How can a small helical protein grip a surface where methionines and alanines lie among charged and polar side chains? Burying nonpolar surface pays, but stripping water from an unpartnered polar group costs. Here a 75-residue minibinder faces that problem on the helices of a DUF4142 domain-containing protein from Burkholderiaceae.

Target sequence: MRPVNLANGAVTALLLGVSHMAYAASMSEQPGTALAGDSDVMFLRKAADAGTMEIAASRLAQTKASSEPVKAFAAMMIRDHGAANEKMKPIAQRLGIQLPSSPPDVKKQELAQLEQLSGPAFDNAYAQQIGIDAHQDAVALFRKAVDDAKDADVKAFARQTLPTLSHHLDMAKQMAAQVKK

Starting binder: MTNRERLERLLRELESGEKSPEEVGDEAIEVLFAEYDAQGGSSPEITNYILRIHLILPKGADPEKVADVIREVLA

Predicted complex (target, then binder):
């Protein structure tokens, strides 16, 4: 079996300097706090709601999923959405915003419906609802924030996180194809 | 530095103990996503390597399992 073909060339995406600079600068130097608006607050609350739901559903999948692709995807969801939530905390604290720490009531009903499923039925519902549908919504939310956020830290957070969400959506589609009968 | 050279460096840093398995795994995921994007996305092989690292890294990450994934990518 041949290994993954690794590109031979200069690492152009070594905009690591850019993402490192942007990350450090946005967290430590240039607050946009005076310009935060209702849309920035709404974005952070929606992003936290989505991340909390992804983590909760994925913890459920670690015990209920019947396939390895779903278990692996769930592990990635817990790690990556946990990291995103940690990045939001200092921004929310500076803006005086309380972020949700548990899913809202409507999402609790969705979780309860997932919990009633088992085996392949769980895997398929998880892949569609948590994998694809939720990430389609998250990508749209974060794209809008990249364009529209007023607070510089909020805009930088959205810009830094959007590629991860896009990767999640692509990988969710691959997972969904694998669990489909 | 190429993505292959980045992975080779990470493997040496893991084997020497200079970096923890968690640090190496995090950086390897970053390199693998860069390669995923360079190939235009939708690579099942790279996806599988990324997901395997995510299964390894939770509490008690085994350095030999992290090294094995990187060696397979490089092989």
């Amino acid at each position: 079996m041949r290994p993954v073909n690794l590109a031979n060339g200069a690492v152009t995406a070594l905009l690591l300097g850019v993402s490192h600079m942007a990350y450090a600068a946005s967290m430590s130097e240039q607050p946009g706090t005076a310009l935060a608006g209702d849309s920035d607050v709404m974005f952070l609350r929606k992003a936290a709601d989505a991340g909390t739901m992804e983590i909760a559903a994925s913890r459920l999948a670690q015990t209920k999923a019947s396939s390895e692709p779903v278990k692996a995807f769930a592990a990635m969801m817990i790690r990556d959405h946990g990291a995103a939530n940690e990045k939001m905390k200092p921004i929310a604290q500076r803006l005086g915003i309380q972020l949700p720490s548990s899913p809202p009531d409507v999402k609790k009903q969705e979780l309860a419906q997932l919990e009633q499923l088992s085996g392949p039925a769980f895997d398929n519902a998880y892949a569609q609802q948590i994998g694809i549908d939720a990430h389609q919504d998250a990508v749209a939310l974060f794209r809008k924030a990249v364009d529209d956020a007023k607070d510089a830290d909020v805009k930088a957070f959205a810009r830094q996180t959007l590629p991860t969400l896009s990767h999640h959506l692509d990988m969710a589609k691959q997972m969904a194809a694998q669990v489909k009968k | 530095m190429t993505n292959r050279e980045r992975l080779e460096r990470l493997l040496r840093e893991l084997e020497s103990g200079e970096k923890s398995p968690e640090e190496v795994g995090d950086e390897a995921i970053e390199v693998l996503f860069a390669e995923y994007d360079a190939q235009g996305g939708s690579s099942p092989e790279i996806t599988n390597y990324i997901l395997r690292i995510h299964l390894i890294l939770p509490k008690g990450a085994d350095p030999e399992k992290v090294a094995d994934v990187i060696r397979e990518v490089l092989a």

All structures are modeled, so every effect on binding is a prediction rather than a measurement. Substitutions are always in the binder, and each design is compared with the template, the best design so far.

## Design 1: position 36

What does p.Tyr36Trp do in helix 2?

Prediction: It underperforms in silico. Tyr36 rests against target His167 and hydrogen-bonds to Gln174. Tryptophan is bulkier and lacks the hydroxyl, but this design yields no reliable pose, leaving the cause uncertain.

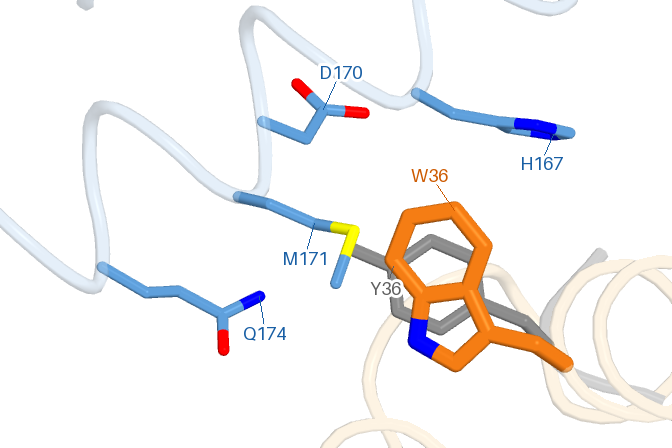
p.Tyr36Trp near target His167, Asp170, Met171 and Gln174, with the old side chain gray, the new one orange and target residues blue. In every panel, a dashed line is a polar contact in that particular model; the text goes by what most predictions agree on, which may be fewer bonds.

## Design 2: position 73

Does p.Val73Ile, in helix 4, matter?

Prediction: The substitution is predicted to destabilize the complex. Binder Val73 has no lasting target contact and the variant cannot be placed with confidence, so contacts offer no explanation.

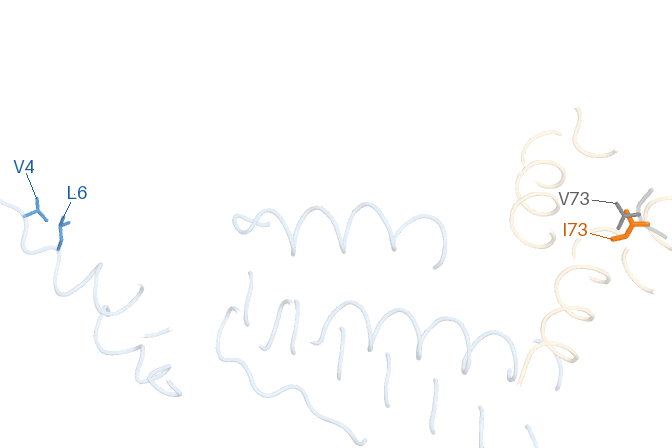
p.Val73Ile with target Val4 and Leu6.

## Design 3: positions 30, 36 and 47

How does p.Glu30Gln/p.Tyr36Trp/p.Thr47Phe fare?

Prediction: It greatly outperforms the start in silico and becomes the template. In helix 3, Thr47 touches target Met171 and hydrogen-bonds to Gln174; Phe47 trades that bond for packing across Pro69, Met171, Gln174, Met175 and Gln178. Trp36 lies against target Asp170, Met171 and Gln174, while position 30 stays out of contact. The pose shifts, and binder His54 loses its hydrogen bond to target Arg79. Broader nonpolar burial may explain the gain, but no single substitution can claim it.

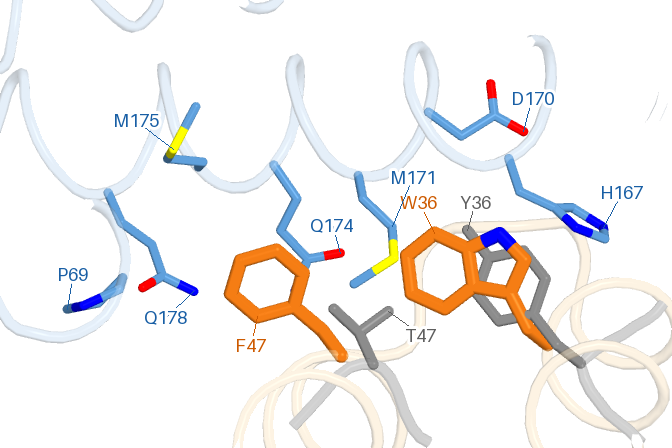
p.Thr47Phe and p.Tyr36Trp with target Asp170, Met171, Gln174, Met175 and Gln178.

## Design 4: position 58

What follows from p.Pro58Phe in helix 3?

Prediction: It is predicted to stabilize the complex and is carried forward. Pro58 has no consistent partner, whereas Phe58 reaches target Gln62, Ala75, Ile78 and Arg79. The ring probably adds an anchor by covering alanine, isoleucine and the hydrocarbon parts of the polar residues.

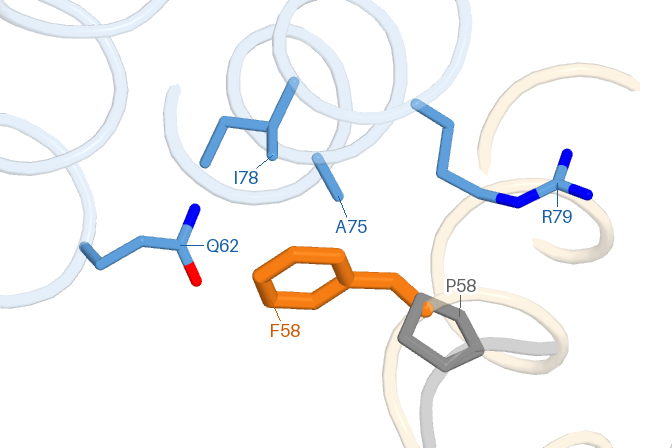
p.Pro58Phe with target Gln62, Ala75, Ile78 and Arg79.

## Design 5: position 47

What is the effect of p.Phe47Val?

Prediction: The design underperforms badly in silico. Valine keeps target Met171 but loses Gln174, Met175 and Gln178. Although binder His54 regains its bond to target Arg79, a short hydrophobic side chain seems unable to replace the ring's reach.

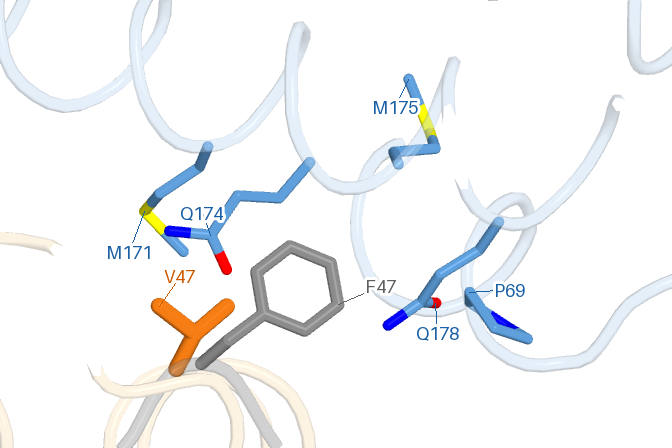
p.Phe47Val with target Met171, Gln174, Met175 and Gln178.

## Design 6: position 33

How does p.Phe33Asn affect helix 2's grip?

Prediction: It is predicted to destabilize the complex. Phe33 covers target His167 and Met171; Asn33 hydrogen-bonds to His167 but leaves Met171. The new bond apparently fails to repay the lost nonpolar packing.

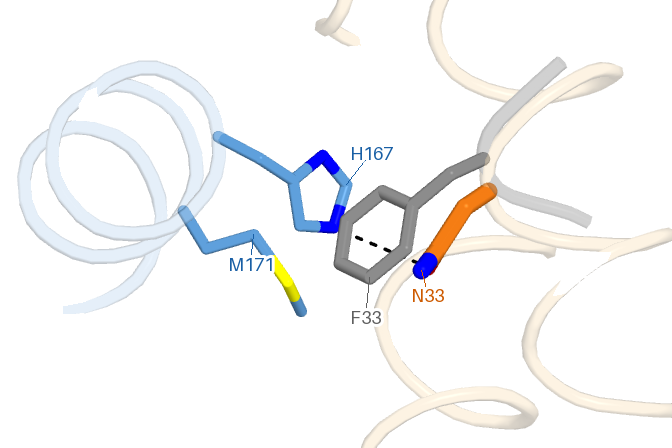
p.Phe33Asn with target His167 and Met171.

## Design 7: positions 43, 55 and 58

What does p.Ser43Asp/p.Leu55Phe/p.Phe58Ile bring?

Prediction: Marked destabilization of the complex is expected. The pose shifts, and Ile58 keeps target Ala75 and Ile78 but loses Gln62 and Arg79. Position 55 exchanges target Ala72 for Lys71, while loop position 43 still only grazes Gln174. Losing the ring at 58 is a plausible cause, though not an isolated one.

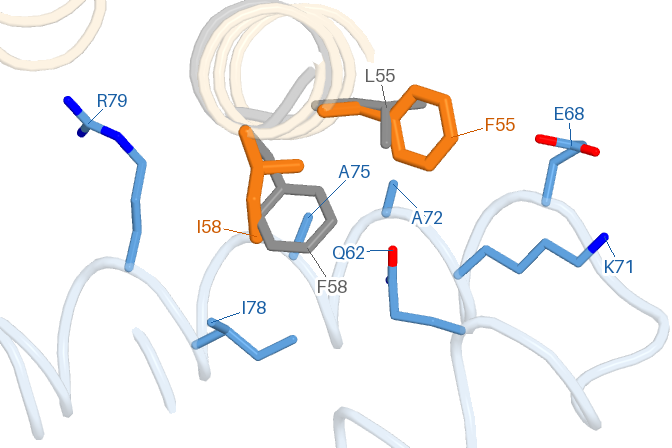
p.Phe58Ile and p.Leu55Phe with target Gln62, Lys71, Ala72, Ala75, Ile78 and Arg79.

## Design 8: position 47

What does the hydroxyl of p.Phe47Tyr change?

Prediction: The design underperforms in silico. Tyrosine keeps target Met171, Gln174, Met175 and Gln178 and adds a hydrogen bond to the Met175 backbone. The contacts alone do not explain the loss; desolvating the hydroxyl may cost more than its bond returns.

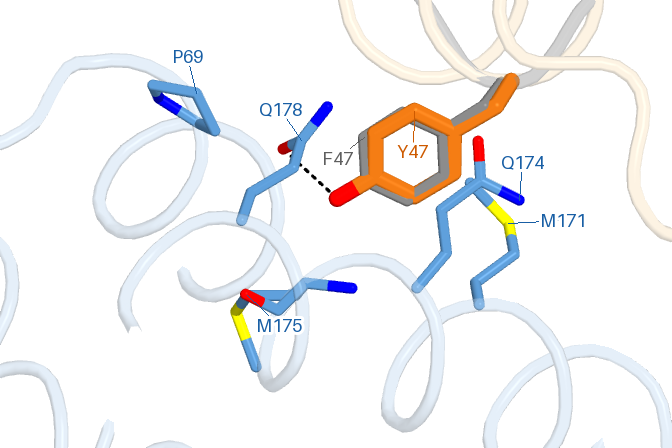
p.Phe47Tyr with target Met171, Gln174, Met175 and Gln178.

## Design 9: positions 33, 44 and 58

How does p.Phe33Leu/p.Pro44Phe/p.Phe58Ile compare?

Prediction: It underperforms by a wide margin in silico. Leu33 loses target Met171, and Ile58 loses Gln62. Phe44 packs against target Gln174 and Gln178, where proline only brushes Gln174. The added ring seemingly cannot offset removing two others, although their separate effects are unknown.

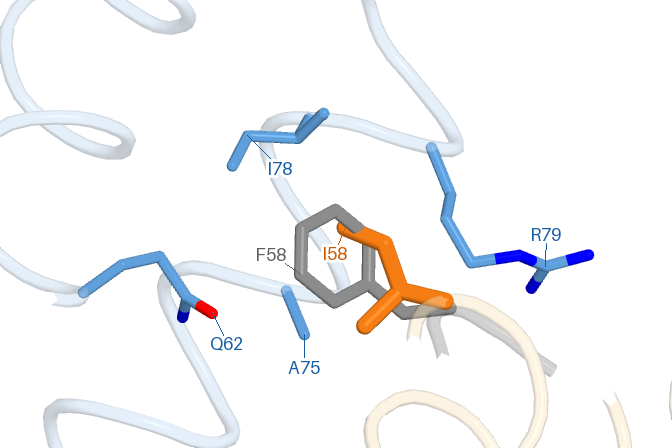
p.Phe58Ile with target Gln62, Ala75, Ile78 and Arg79.

## Design 10: positions 37, 51 and 58

What happens with p.Asp37Arg/p.Leu51Met/p.Phe58Leu?

Prediction: The set is predicted to destabilize the complex strongly. In a shifted pose, Arg37 forms a salt bridge with target Asp170 but gives up aspartate's hydrogen bond to His167. Met51 loses target Pro69, and Leu58 loses Gln62. Any of these losses could outweigh the charge pairing.

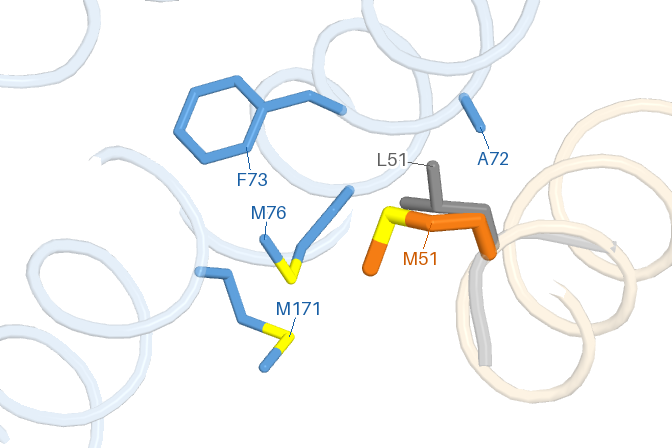
p.Leu51Met with target Ala72, Phe73, Met76 and Met171, the old binder laid onto the new pose.

## Design 11: positions 43, 51 and 54

Where does p.Ser43Ile/p.Leu51Tyr/p.His54Leu lead?

Prediction: In silico, it severely underperforms the template. Tyr51 hydrogen-bonds to the target Met171 backbone but loses leucine's contacts with Phe73 and Met76. Leu54 adds target Ala72, and Ile43 finds no partner. Binder Phe47 also loses target Met175, and Phe58 loses Ala75, suggesting that the altered middle of helix 3 unsettles both flanking rings.

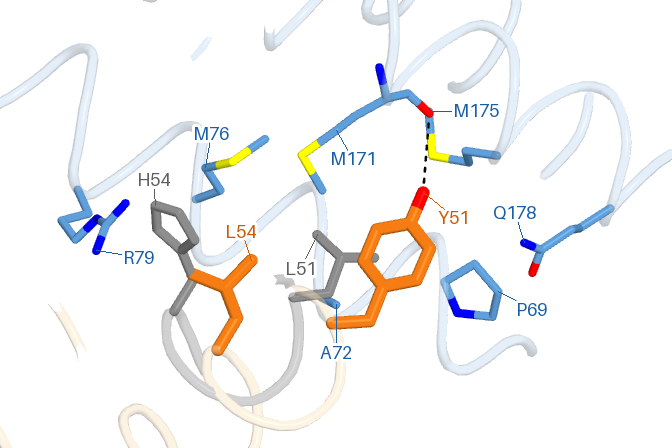
p.Leu51Tyr and p.His54Leu with target Pro69, Ala72, Met76 and Met171.

## Design 12: positions 51, 57 and 58

How does helix 3 respond to p.Leu51Ile/p.Leu57Trp/p.Phe58Thr?

Prediction: The combination is expected to destabilize the complex. Ile51 retains target Ala72 and Met171 but loses Pro69, Phe73 and Met76. Thr58 merely skims target Gln62 and Ala75, and Trp57 meets Arg79 as leucine does. Thinner packing at 51 and 58 may share responsibility.

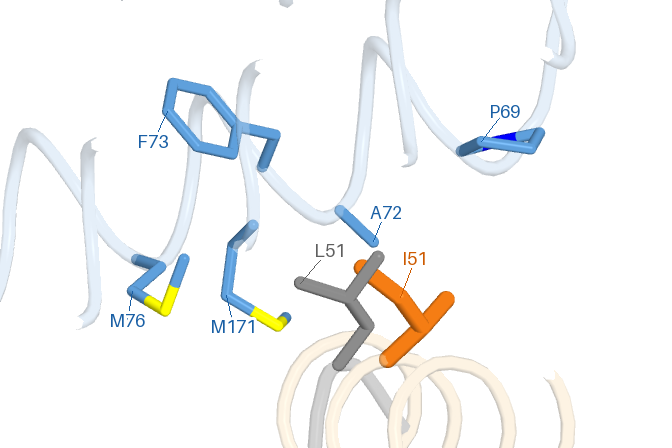
p.Leu51Ile with target Pro69, Ala72, Phe73, Met76 and Met171.

## Design 13: position 55

What does polar p.Leu55Gln do?

Prediction: It roughly matches the template in silico and is not adopted. Both side chains rest on target Ala72, suggesting that this small contact does not require a hydrophobic residue.

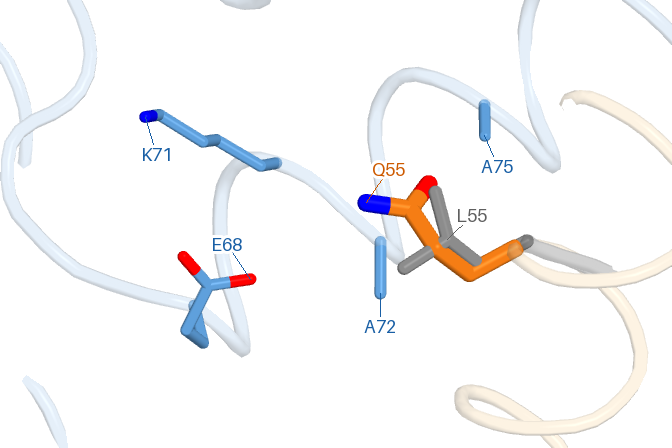
p.Leu55Gln with target Glu68, Lys71, Ala72 and Ala75.

## Design 14: position 58

What about p.Phe58Tyr?

Prediction: Modeled stability is essentially unchanged, and Phe58 stays. Tyrosine preserves the contacts with target Gln62, Ala75, Ile78 and Arg79. The ring appears to be what counts, and this partly polar patch accommodates a hydroxyl.

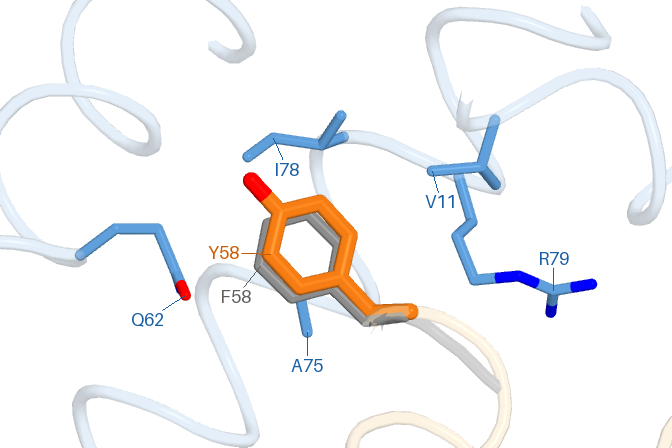
p.Phe58Tyr with target Gln62, Ala75, Ile78 and Arg79, the old binder laid onto the new pose.

## Design 15: position 54

What results from p.His54Ser?

Prediction: It outperforms the template in silico and replaces it. Both residues touch target Met76, so the contacts leave the gain unexplained. Histidine already lacks its original bond to target Arg79, and a smaller residue may ease crowding.

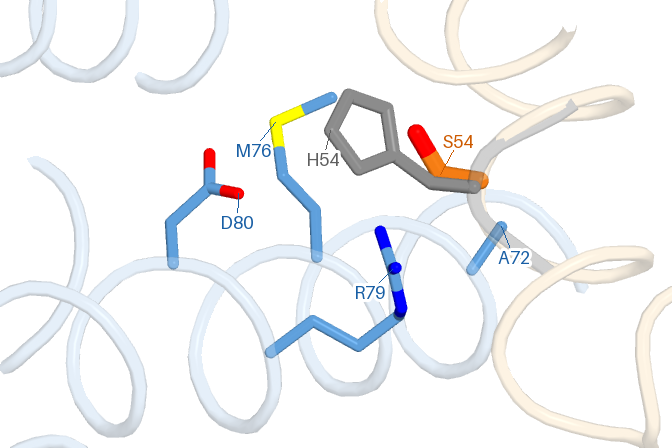
p.His54Ser with target Ala72, Met76, Arg79 and Asp80.

## Design 16: position 37

What comes of removing a charge with p.Asp37Met?

Prediction: It is predicted to destabilize the complex substantially. Asp37 hydrogen-bonds to target His167 despite lying near the like-charged Asp170. Methionine touches Asp170 but abandons His167, and the pose shifts. The histidine bond seems worth more than relief from the repulsion.

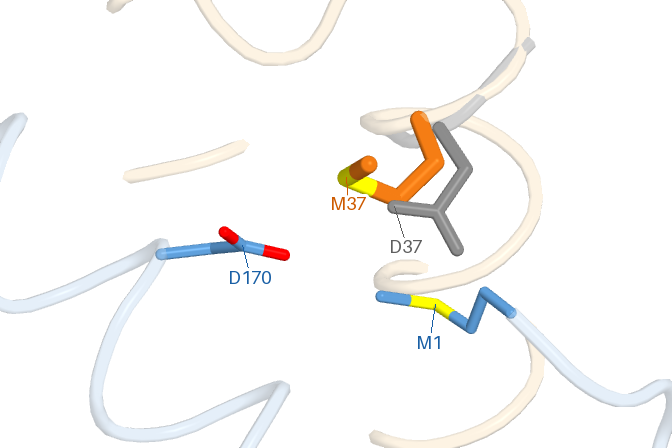
p.Asp37Met with target Asp170, the old binder laid onto the new pose.

## Design 17: positions 41, 44 and 54

How does p.Gly41Arg/p.Pro44Gln/p.Ser54Ala perform?

Prediction: It is about level with the template in silico and is not retained. Loop residue Gly41 only grazes target Gln174, whereas Arg41 hydrogen-bonds to Ser166 and His167 and forms a salt bridge with Asp170. Positions 44 and 54 keep their contacts, but binder Trp36 exchanges target Gln174 for Met171. Water may compete with the new polar bonds, or the substitutions may offset one another.

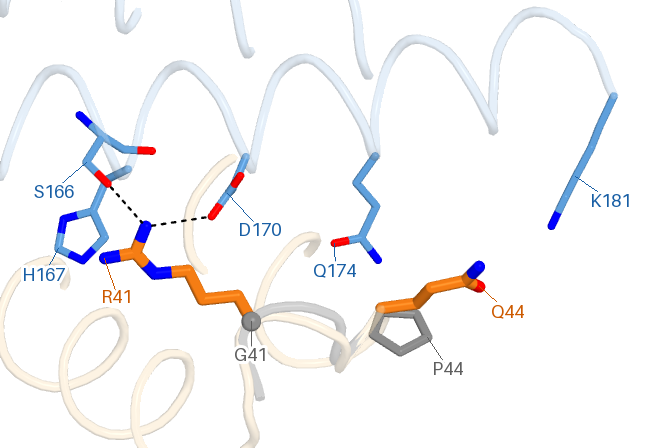
p.Gly41Arg and p.Pro44Gln with target Ser166, His167, Asp170 and Gln174.

## Design 18: position 58

What does p.Phe58Lys do?

Prediction: It underperforms sharply in silico. Lysine keeps target Ala75 but loses Gln62, Ile78 and Arg79. A flexible chain probably covers this patch poorly, and its positive charge may be unwelcome near Arg79.

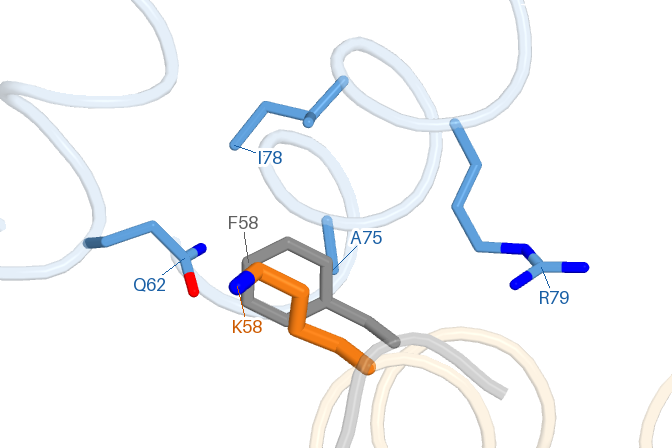
p.Phe58Lys with target Gln62, Ala75, Ile78 and Arg79.

## What the target wants

Design 15 is the best overall. It carries p.Glu30Gln/p.Tyr36Trp/p.Thr47Phe/p.His54Ser/p.Pro58Phe and far outperforms the start in silico, with a confidently modeled interface.

Final binder: MTNRERLERLLRELESGEKSPEEVGDEAIQVLFAEWDAQGGSSPEIFNYILRISLILFKGADPEKVADVIREVLA

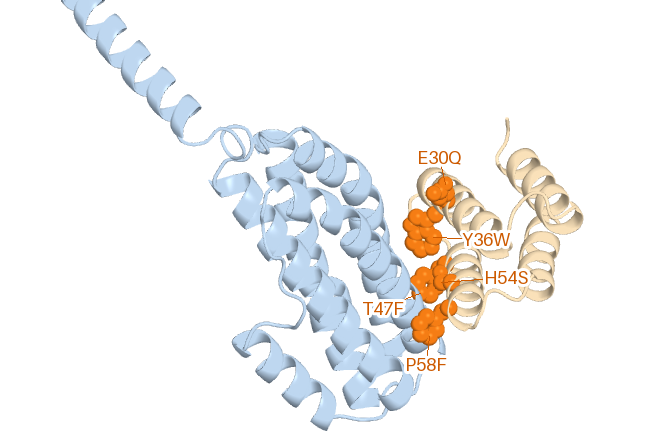
The final complex, with the target pale blue, the binder pale orange and side chains that differ from the start as orange spheres.

The predictions favor two aromatic anchors on binder helix 3: phenylalanine at 47, against target Met171 and Met175, and phenylalanine or tyrosine at 58, over Ala75, Ile78 and Arg79. Between them, they favor a small residue such as serine at 54 and appear to favor leucine at 51, though its replacements are tested only in combination. Position 55 accepts leucine or glutamine.

On helix 2, they favor Phe33 against target His167 and Met171, and Asp37 hydrogen-bonded to His167. Trp36 belongs to the best design but underperforms when introduced alone. Binder Asp26 pairs with target Arg79 and Ile50 touches Met171, but neither is tested.

The predictions argue against valine or tyrosine at 47, lysine or other nonaromatic residues at 58, and giving up the His167 bond at 37. Above all, they discourage trading broad nonpolar packing for an extra hydrogen bond or salt bridge.